The starting design was an antibody Fv set against a largely helical face of the MI domain of the pre-mRNA-splicing factor CWC22 homolog from Caenorhabditis elegans. All structures and binding outcomes here were computed, not measured.

Target: AFRREVYLTMQSSLDYQEAAHKLLKMKIPDSMQNELCAMLVDCCAQQRTYERFYGMLIERFCRLRLEYQQYFEKLCQDTYSTIHRIDITKLRNLARLIAHLLSTDAIDWKILADMKM

Starting design: VH: QVQLVQSGAEVKKPGASVKVSCKASGYTFTDSRIHWVRQAPGQGLEWVGWINTEDGRTFYAQKFRGRVTMTRDTSISTAYMELSRLRSDDTAVYYCARGSDDYENRGPAYWGRGTLVTVSS VL: QAVLTQPPSVSGAPGQRVTISCTGSSSNIGTEFEVHWYQQLPGTAPKLLIYGNDDKPSGVPDRFSGSKSGTSASLAITGLQAEDEADYYCQSADRRLSRQVFGGGTQLTVL

Folding the sequences together gives this model.
């Protein structure tokens, strides 16, 4: 039910700003915020190619709340540490997403220093 | 209504560990994150970290990484904070606080009464 | 060394207006992250006073208000009452430190 509602909300939106607005109005419980973030990443990764819609939407969420920023910073670190297990199409989409978030300063570049350990 | 009942005061020697409990009631425990915040005597508030009670994921302030572990037991609606390698400057009242289950109210909203941890030789 | 700067103390007579400032930076108050305020009466746990920059939980009197502009936030108390004598803390998230940060606290004395 939650997953379906989020998906339909994104599919019914004209652009990332409308999608963000609708998702925020859903008053998603604090406990479900990680699942929301996971769904946004899954939707981005599942596309045939990287879509700007998901990058802009995720960037918007990173700027709204620290927990969103923290989630996507962790995603970057986890993607790096498991790169050999990720399907090549998904990896390309995730790499583009992460590059977008770093280049727009939606996530902190300092996390890259921690990744080489 | 919403209640966070914390374990009693503890006296520890430097180098020891302490584990503080926080039992929640009056709401669905897994709906909200639990924050841990401490306050040294005569000092202000210092955020230690939080735990997502649904999935167990944690985030700790950098100062405490490597020394703090936060866990929870959903079957008894209880969160725990363990701090190891205690030093005298860890003496403080340690609070647990419920985060919001509403998008618009995200800070620590409902607080326990605190657990005094005293570290002295 | 609090990340957010508050005056250590403020005072006012009953009925007066006082303000408590909270000065941060572009990494915390200067973001879209929300500012919260807490009241701590002597010997008690903090209590949420203002959330979301300017909203109040049920039971908080109208004489308390919050605002945020630029890299600073402010708590205003009008019609000051003796029961308002407490410590007040502002709180925000900080995107660079990756944690919740509090102001150093302000001791309000009602004269």
């Amino acid at each position: 039910a939650f997953r379906r509602e989020v998906y339909l909300t994104m599919q019914s939106s004209l652009d990332y700003q409308e999608a963000a607005h609708k998702l925020l109005k859903m008053k998603i419980p604090d406990s479900m915020q990680n699942e929301l973030c996971a769904m946004l990443v899954d939707c981005c990764a599942q596309q045939r190619t990287y879509e700007r819609f998901y990058g802009m939407l995720i960037e918007r969420f990173c700027r709204l709340r620290l927990e969103y920023q923290q989630y996507f910073e962790k995603l970057c670190q986890d993607t790096y540490s498991t790169i050999h297990r990720i399907d090549i199409t998904k990896l390309r989409n995730l790499a583009r997403l992460i590059a977008h978030l770093l280049s727009t300063d939606a996530i902190d570049w300092k996390i890259l220093a921690d990744m080489k350990m | 209504q919403v209640q966070l009942v914390q374990s009693g005061a503890e006296v520890k020697k430097p180098g020891a560990s302490v584990k503080v409990s926080c039992k929640a009631s009056g709401y669905t425990f897994t709906d909200s994150r639990i924050h841990w915040v401490r306050q040294a005597p005569g000092q202000g508030l210092e955020w230690v970290g939080w735990i997502n009670t649904e999935d167990g994921r944690t985030f700790y302030a950098q100062k405490f990484r490597g020394r703090v572990t936060m866990t929870r037991d959903t079957s008894i609606s209880t969160a725990y904070m363990e701090l190891s390698r205690l030093r005298s400057d860890d003496t403080a009242v340690y609070y647990c606080a419920r985060g919001s289950d509403d998008y618009e109210n995200r800070g620590p909203a409902y607080w326990g009464r605190g657990t005094l941890v005293t570290v002295s030789s | 060394q609090a990340v957010l700067t508050q005056p250590p103390s403020v005072s006012g007579a009953p009925g007066q207006r006082v303000t408590i400032s909270c000065t941060g930076s572009s990494s915390n108050i200067g973001t879209e992250f929300e500012v919260h305020w807490y009241q701590q009466l002597p010997g008690t746990a903090p209590k949420l006073l203002i959330y979301g920059n300017d909203d109040k939980p049920s039971g908080v009197p109208d004489r308390f208000s919050g605002s945020k502009s630029g890299t600073s936030a402010s708590l205003a108390i009008t019609g000051l009452q003796a029961e308002d004598e407490a410590d007040y803390y502002c709180q925000s998230a900080d995107r660079r430190l990756s944690r919740q940060v509090f102001g150093g606290g302000t001791q309000l004395t009602v004269l």

With each chain numbered sequentially, heavy-chain CDR-H1 and CDR-H2 lay over target Asp30, Ser31 and Asn34, while CDR-H3 reached Leu24 and Arg65. Light-chain Phe33 covered target Leu64 through Leu66, and light-chain Arg95 and Arg96 met an acidic target loop carrying Asp105 and Asp108. Each variant was compared with its parent, the best design at that point.

## Heavy-chain R33E and Y103W, light-chain R95Y

The predicted outcome of heavy-chain R33E and Y103W with light-chain R95Y was a large loss of binding. In the parent, heavy-chain Arg33 and light-chain Arg95 formed salt bridges with target Asp30 and Asp105, respectively, and heavy-chain Tyr103 rested against target Leu24 and Arg65. The variant could not be placed reliably. Glutamate beside Asp30 may have been repulsive, but no single change could be blamed.

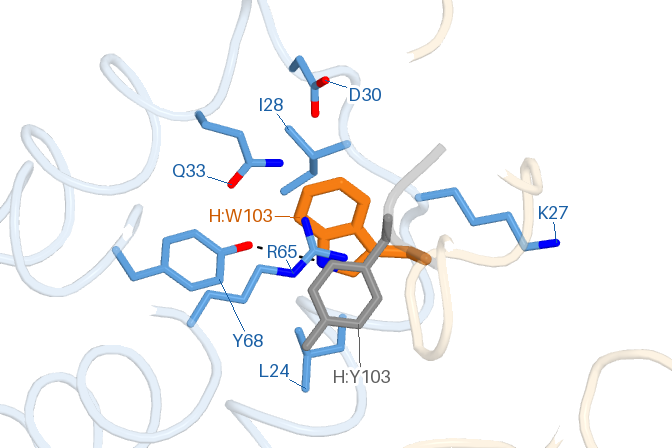
Heavy-chain Y103W near target Leu24 and Arg65, with the old side chain gray, the new one orange and target residues blue. These views use one predicted model apiece and draw its polar contacts as dashes; some don't hold up in repeat predictions, and the text doesn't count them.

## Heavy-chain R106Q

The heavy-chain R106Q variant was predicted to bind about as well as the parent. Arg106 in CDR-H3 had sat against the like-charged target Arg65. Glutamine hydrogen-bonded to Arg65 and touched target Glu67, but the apparently better pairing brought no clear benefit and was not kept.

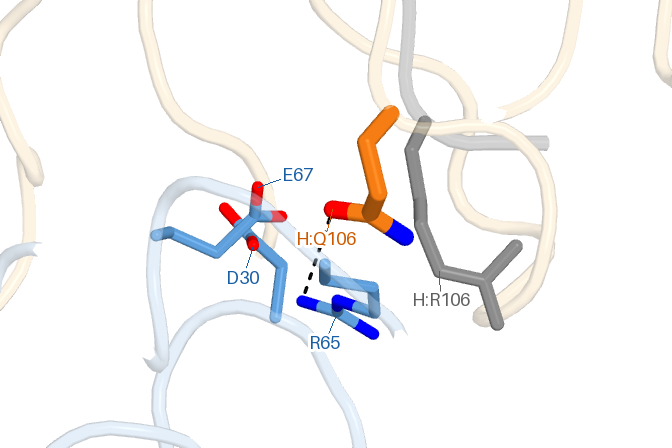
Heavy-chain R106Q with target Asp30, Arg65 and Glu67.

## Heavy-chain D101P and R106Y, light-chain S98R

With heavy-chain D101P and R106Y plus light-chain S98R, affinity was estimated to be lower than the parent's. Light-chain Ser98 had hydrogen-bonded to target Gln70, and arginine added salt bridges to target Glu73 and Asp108. However, heavy-chain Pro101 lost the aspartate's faint contacts, Tyr106 only grazed target Arg65, and heavy-chain Tyr103 came off target Leu24. A loosened CDR-H3 may have outweighed the new charge pairs.

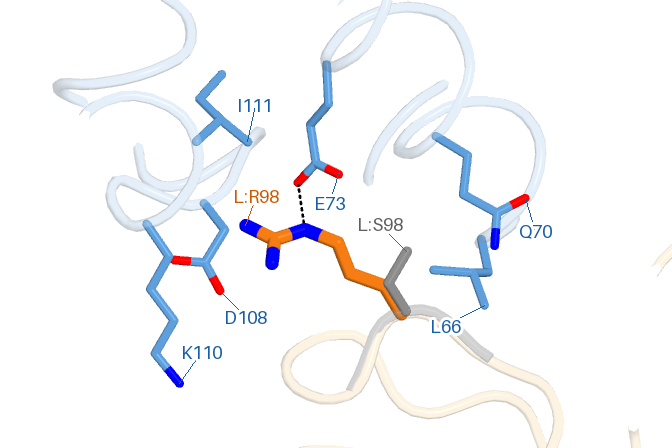
Light-chain S98R with target Gln70, Glu73 and Asp108.

## Heavy-chain R33L and R106Y

When heavy-chain R33L and R106Y went in, predicted affinity held. Leu33 stayed against target Asp30 without the arginine's salt bridge, and Tyr106 lost touch with target Arg65. Heavy-chain Asp31 gained packing with target Pro29 and a backbone hydrogen bond to Asp30. The salt bridge thus looked dispensable, though the parent stayed.

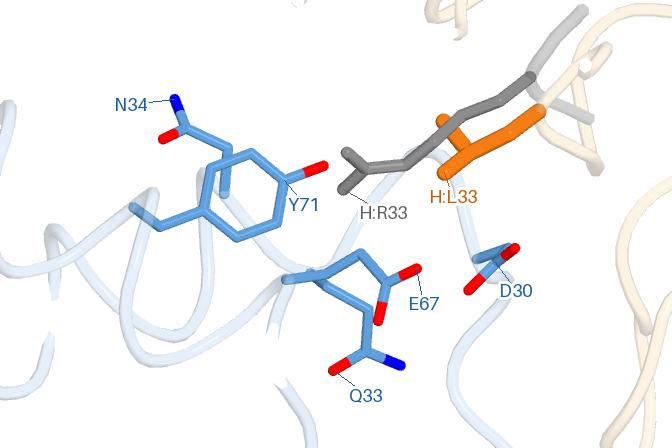
Heavy-chain R33L with target Asp30, Glu67 and Tyr71.

## Light-chain R96Y and R99S

The computed outcome of light-chain R96Y and R99S was no real change in binding, and neither was kept. Tyr96 replaced salt bridges to target Asp105 and Asp108 with a hydrogen bond and packing at Asp105, perhaps a fair exchange. Light-chain position 99 only brushed target Leu66 with either side chain.

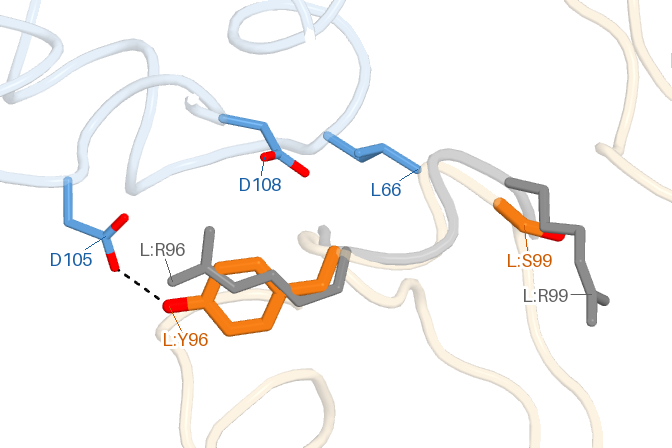
Light-chain R96Y and R99S with target Leu66, Asp105 and Asp108.

## Light-chain R99S

The variant with light-chain R99S alone was expected to bind much like the parent, which was retained. Contacts shifted elsewhere, but serine, like arginine, merely skimmed target Leu66, suggesting that this CDR-L3 side chain contributed little.

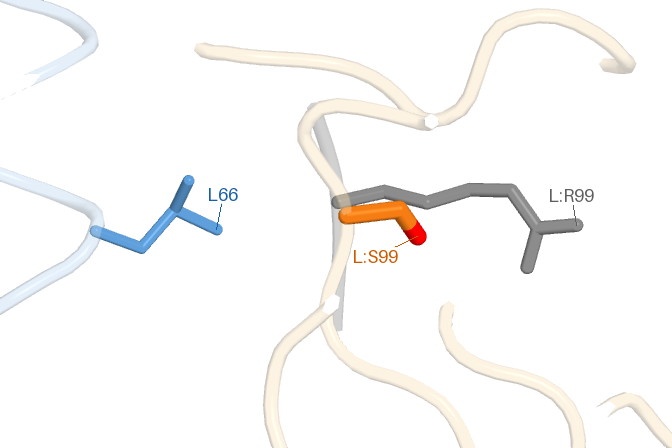
Light-chain R99S beside target Leu66.

## Heavy-chain S32M and F59S, light-chain D94L

With heavy-chain S32M and F59S plus light-chain D94L, estimated affinity was far below the parent's. Heavy-chain Phe59 had lain against target Gln70, while heavy-chain Ser32 and light-chain Asp94 had scarcely reached target Asp30 and Leu66, respectively. No trustworthy complex emerged. Lost aromatic packing or loops distorted by hydrophobic replacements were possible causes, but could not be separated.

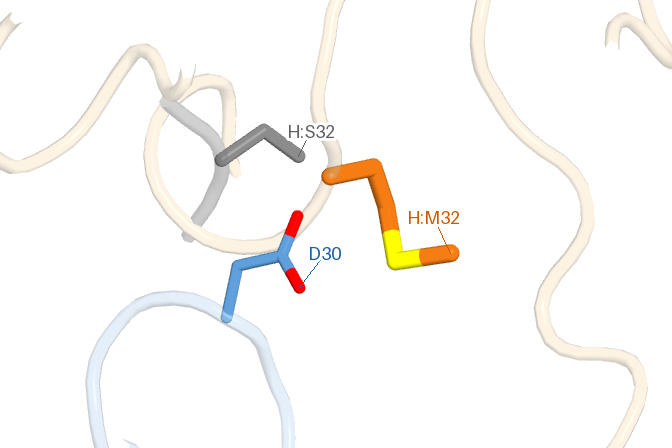
Heavy-chain S32M beside target Asp30.

## Heavy-chain R106Y

When heavy-chain R106Y went in alone, predicted affinity fell. Tyrosine removed the like-charge pairing with target Arg65 but also the packing, and found no stable partner. Glutamine had preserved that packing, so its loss may have mattered, although light-chain R99S had shed the same contact without penalty.

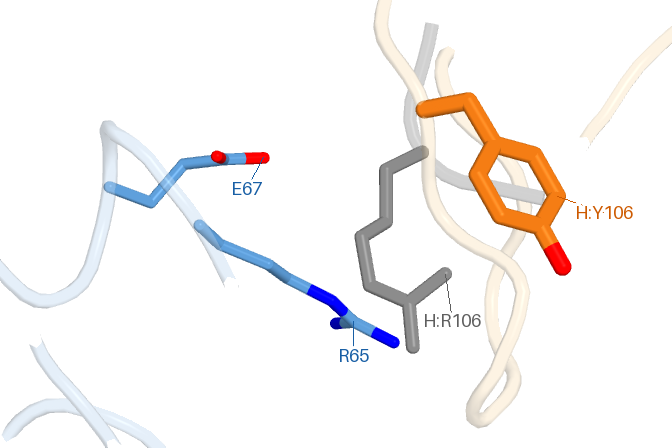
Heavy-chain R106Y with target Arg65 and Glu67.

## Heavy-chain R33L and R57E, light-chain R99T

The predicted outcome of heavy-chain R33L and R57E with light-chain R99T was a gain in binding, and this variant became the parent. Arg57 in CDR-H2 had hardly engaged the target, whereas Glu57 hydrogen-bonded to target Asn34 and lay against Tyr71 and Lys74. Heavy-chain Leu33 gave up the salt bridge to target Asp30, and light-chain Thr99 remained peripheral. An acid should suit the neighborhood of Lys74 better than an arginine, making R57E a plausible contributor, though it was never tested alone.

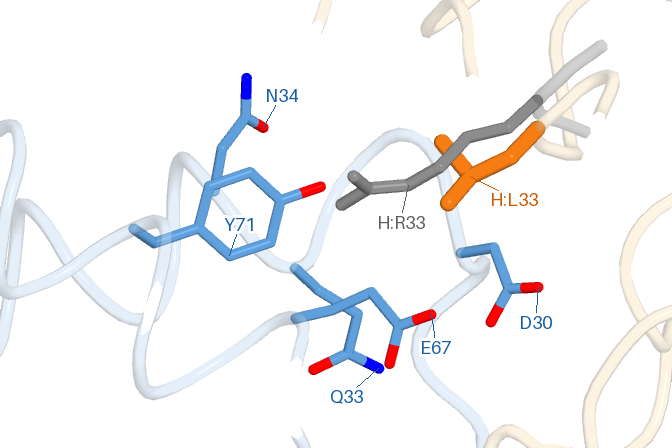
Heavy-chain R33L with target Asp30, Asn34, Glu67 and Tyr71.

## Heavy-chain L33Y, light-chain D94I

The variant with heavy-chain L33Y and light-chain D94I was predicted to bind far less avidly than the new parent. Leu33 had lightly touched target Asp30, Glu67 and Tyr71, and Asp94 had grazed target Leu66. The new placement was too uncertain to interpret. Tyrosine may have fitted poorly, or Asp94 may have helped shape CDR-L3.

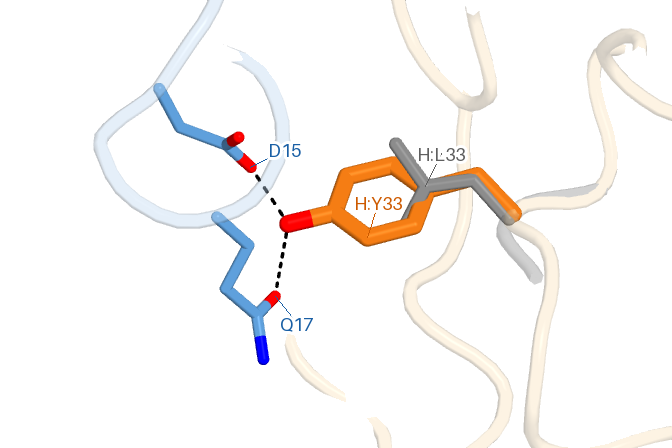
Heavy-chain L33Y, with the old binder laid onto the new pose, near target Asp15 and Gln17.

## Heavy-chain E57Y, light-chain R95T

With heavy-chain E57Y and light-chain R95T, affinity was estimated to be much lower than the parent's. Tyr57 touched target Asn34 without the glutamate's hydrogen bond. Thr95 still bonded to target Gln69 but lost the arginine's hydrogen bonds to the target backbone at Cys62 and Ala106, presumably for lack of reach. CDR-H1 also lost contacts along target Pro29 to Ser31. Either change could have been responsible.

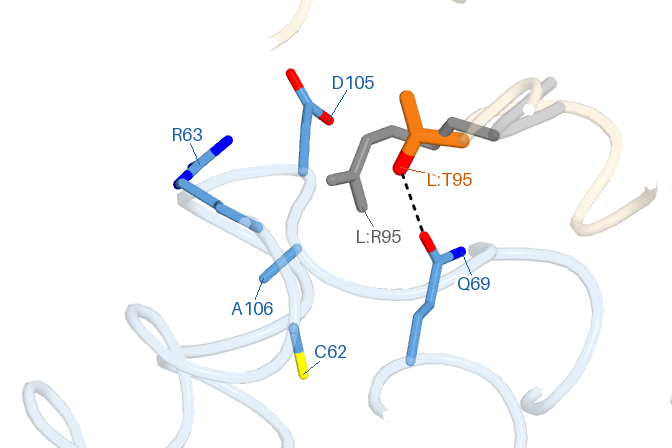
Light-chain R95T with target Cys62, Gln69, Asp105 and Ala106.

## Heavy-chain N52S

When heavy-chain N52S went in, predicted affinity fell sharply, and the Fv had no dependable placement. Asn52 in CDR-H2 had nestled against target Ser31 and hydrogen-bonded to its backbone. Serine is also polar, but was probably too short to span that gap.

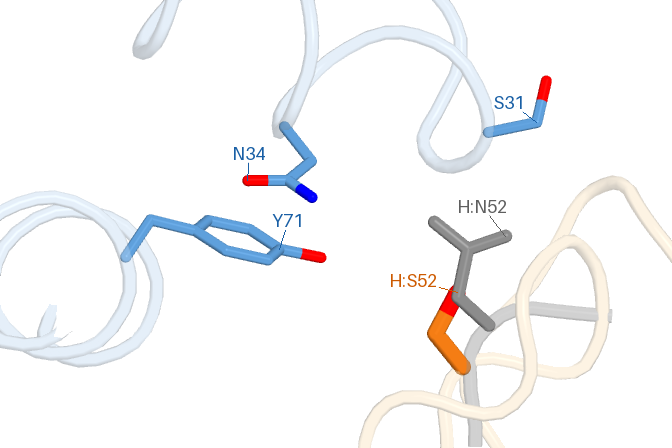
Heavy-chain N52S with target Ser31, Asn34 and Tyr71.

## Heavy-chain R106Y on the Leu33, Glu57 parent

The computed outcome of heavy-chain R106Y on this parent was a gain in binding, and it was carried forward. Neither arginine nor tyrosine held a consistent target contact, so local contacts did not explain it. Unlike in the starting design, however, Arg106 had no packing to lose. Elsewhere, light-chain Arg95 and Arg96 regained salt bridges to target Asp105 and Asp108, respectively.

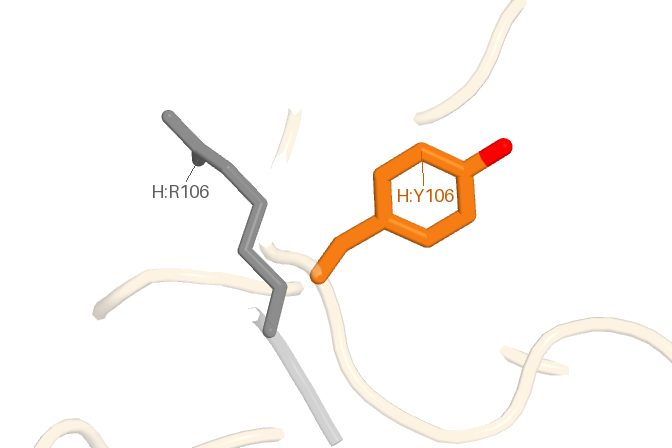
Heavy-chain R106Y, with no target residue near enough to draw.

## Heavy-chain E54N and P108F

The variant with heavy-chain E54N and P108F was predicted to bind more avidly than the parent, and both changes were kept. Glu54 had grazed target Ser31, and Asn54 also brushed Met32. Heavy-chain position 108 had no lasting target contact before or after. Any benefit was probably indirect: heavy-chain Trp50 gained a hydrogen bond to target Gln70 and heavy-chain Tyr103 settled against target Leu24 and Lys25, although salt bridges to target Lys74 and Arg60 were lost.

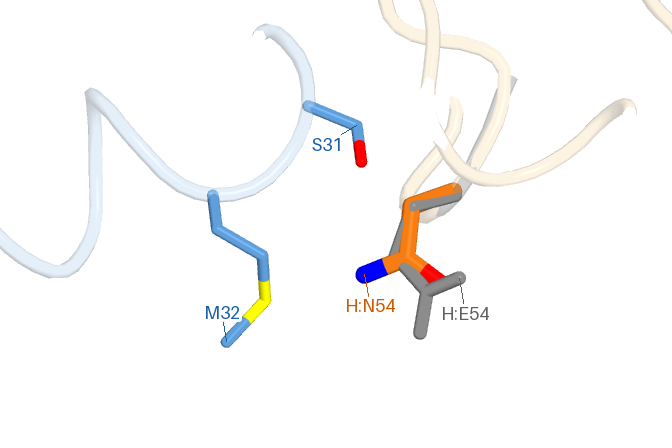
Heavy-chain E54N with target Ser31 and Met32.

## What the target wanted

The best design carried heavy-chain R33L, E54N, R57E, R106Y and P108F with light-chain R99T. It was predicted to bind far better than the start, through a confidently modelled interface.

Final design: VH: QVQLVQSGAEVKKPGASVKVSCKASGYTFTDSLIHWVRQAPGQGLEWVGWINTNDGETFYAQKFRGRVTMTRDTSISTAYMELSRLRSDDTAVYYCARGSDDYENYGFAYWGRGTLVTVSS VL: QAVLTQPPSVSGAPGQRVTISCTGSSSNIGTEFEVHWYQQLPGTAPKLLIYGNDDKPSGVPDRFSGSKSGTSASLAITGLQAEDEADYYCQSADRRLSTQVFGGGTQLTVL

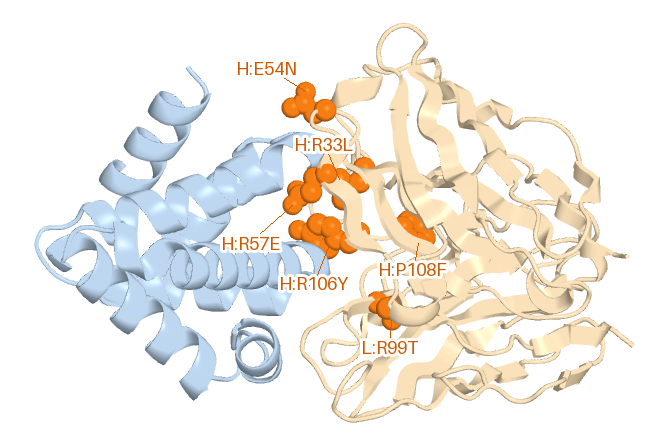
The whole final complex, with the target pale blue, the binder pale orange and side chains that differ from the start as orange spheres.

The predictions favored a binder that hydrogen-bonded to the target from Asp30 to Asn34, using the CDR-H1 backbone and heavy-chain Asn52, Asp55 and Glu57. Asparagine at heavy-chain 52 was the clearest single requirement, while leucine sufficed at heavy-chain 33. Aromatic side chains supplied much of the final packing: heavy-chain Trp50 and Phe59 at target Gln70 and Tyr71, heavy-chain Tyr103 at target Leu24 and Lys25, and heavy-chain Tyr106 with light-chain Phe33 around target Leu64 and Arg65. The target's acidic Asp105 loop appeared to suit a long, positive hydrogen-bond donor at light-chain 95, whereas light-chain 96 tolerated tyrosine and 99 accepted small polar residues.

The predictions disfavored shortening heavy-chain Asn52. They also disfavored combinations that replaced light-chain Arg95, made light-chain Asp94 hydrophobic, removed heavy-chain Phe59, or put glutamate or tyrosine at heavy-chain 33, though none of those changes was isolated. Extra salt bridges did not guarantee better predicted binding, and tyrosine at heavy-chain 106 was favored only after other positions had changed.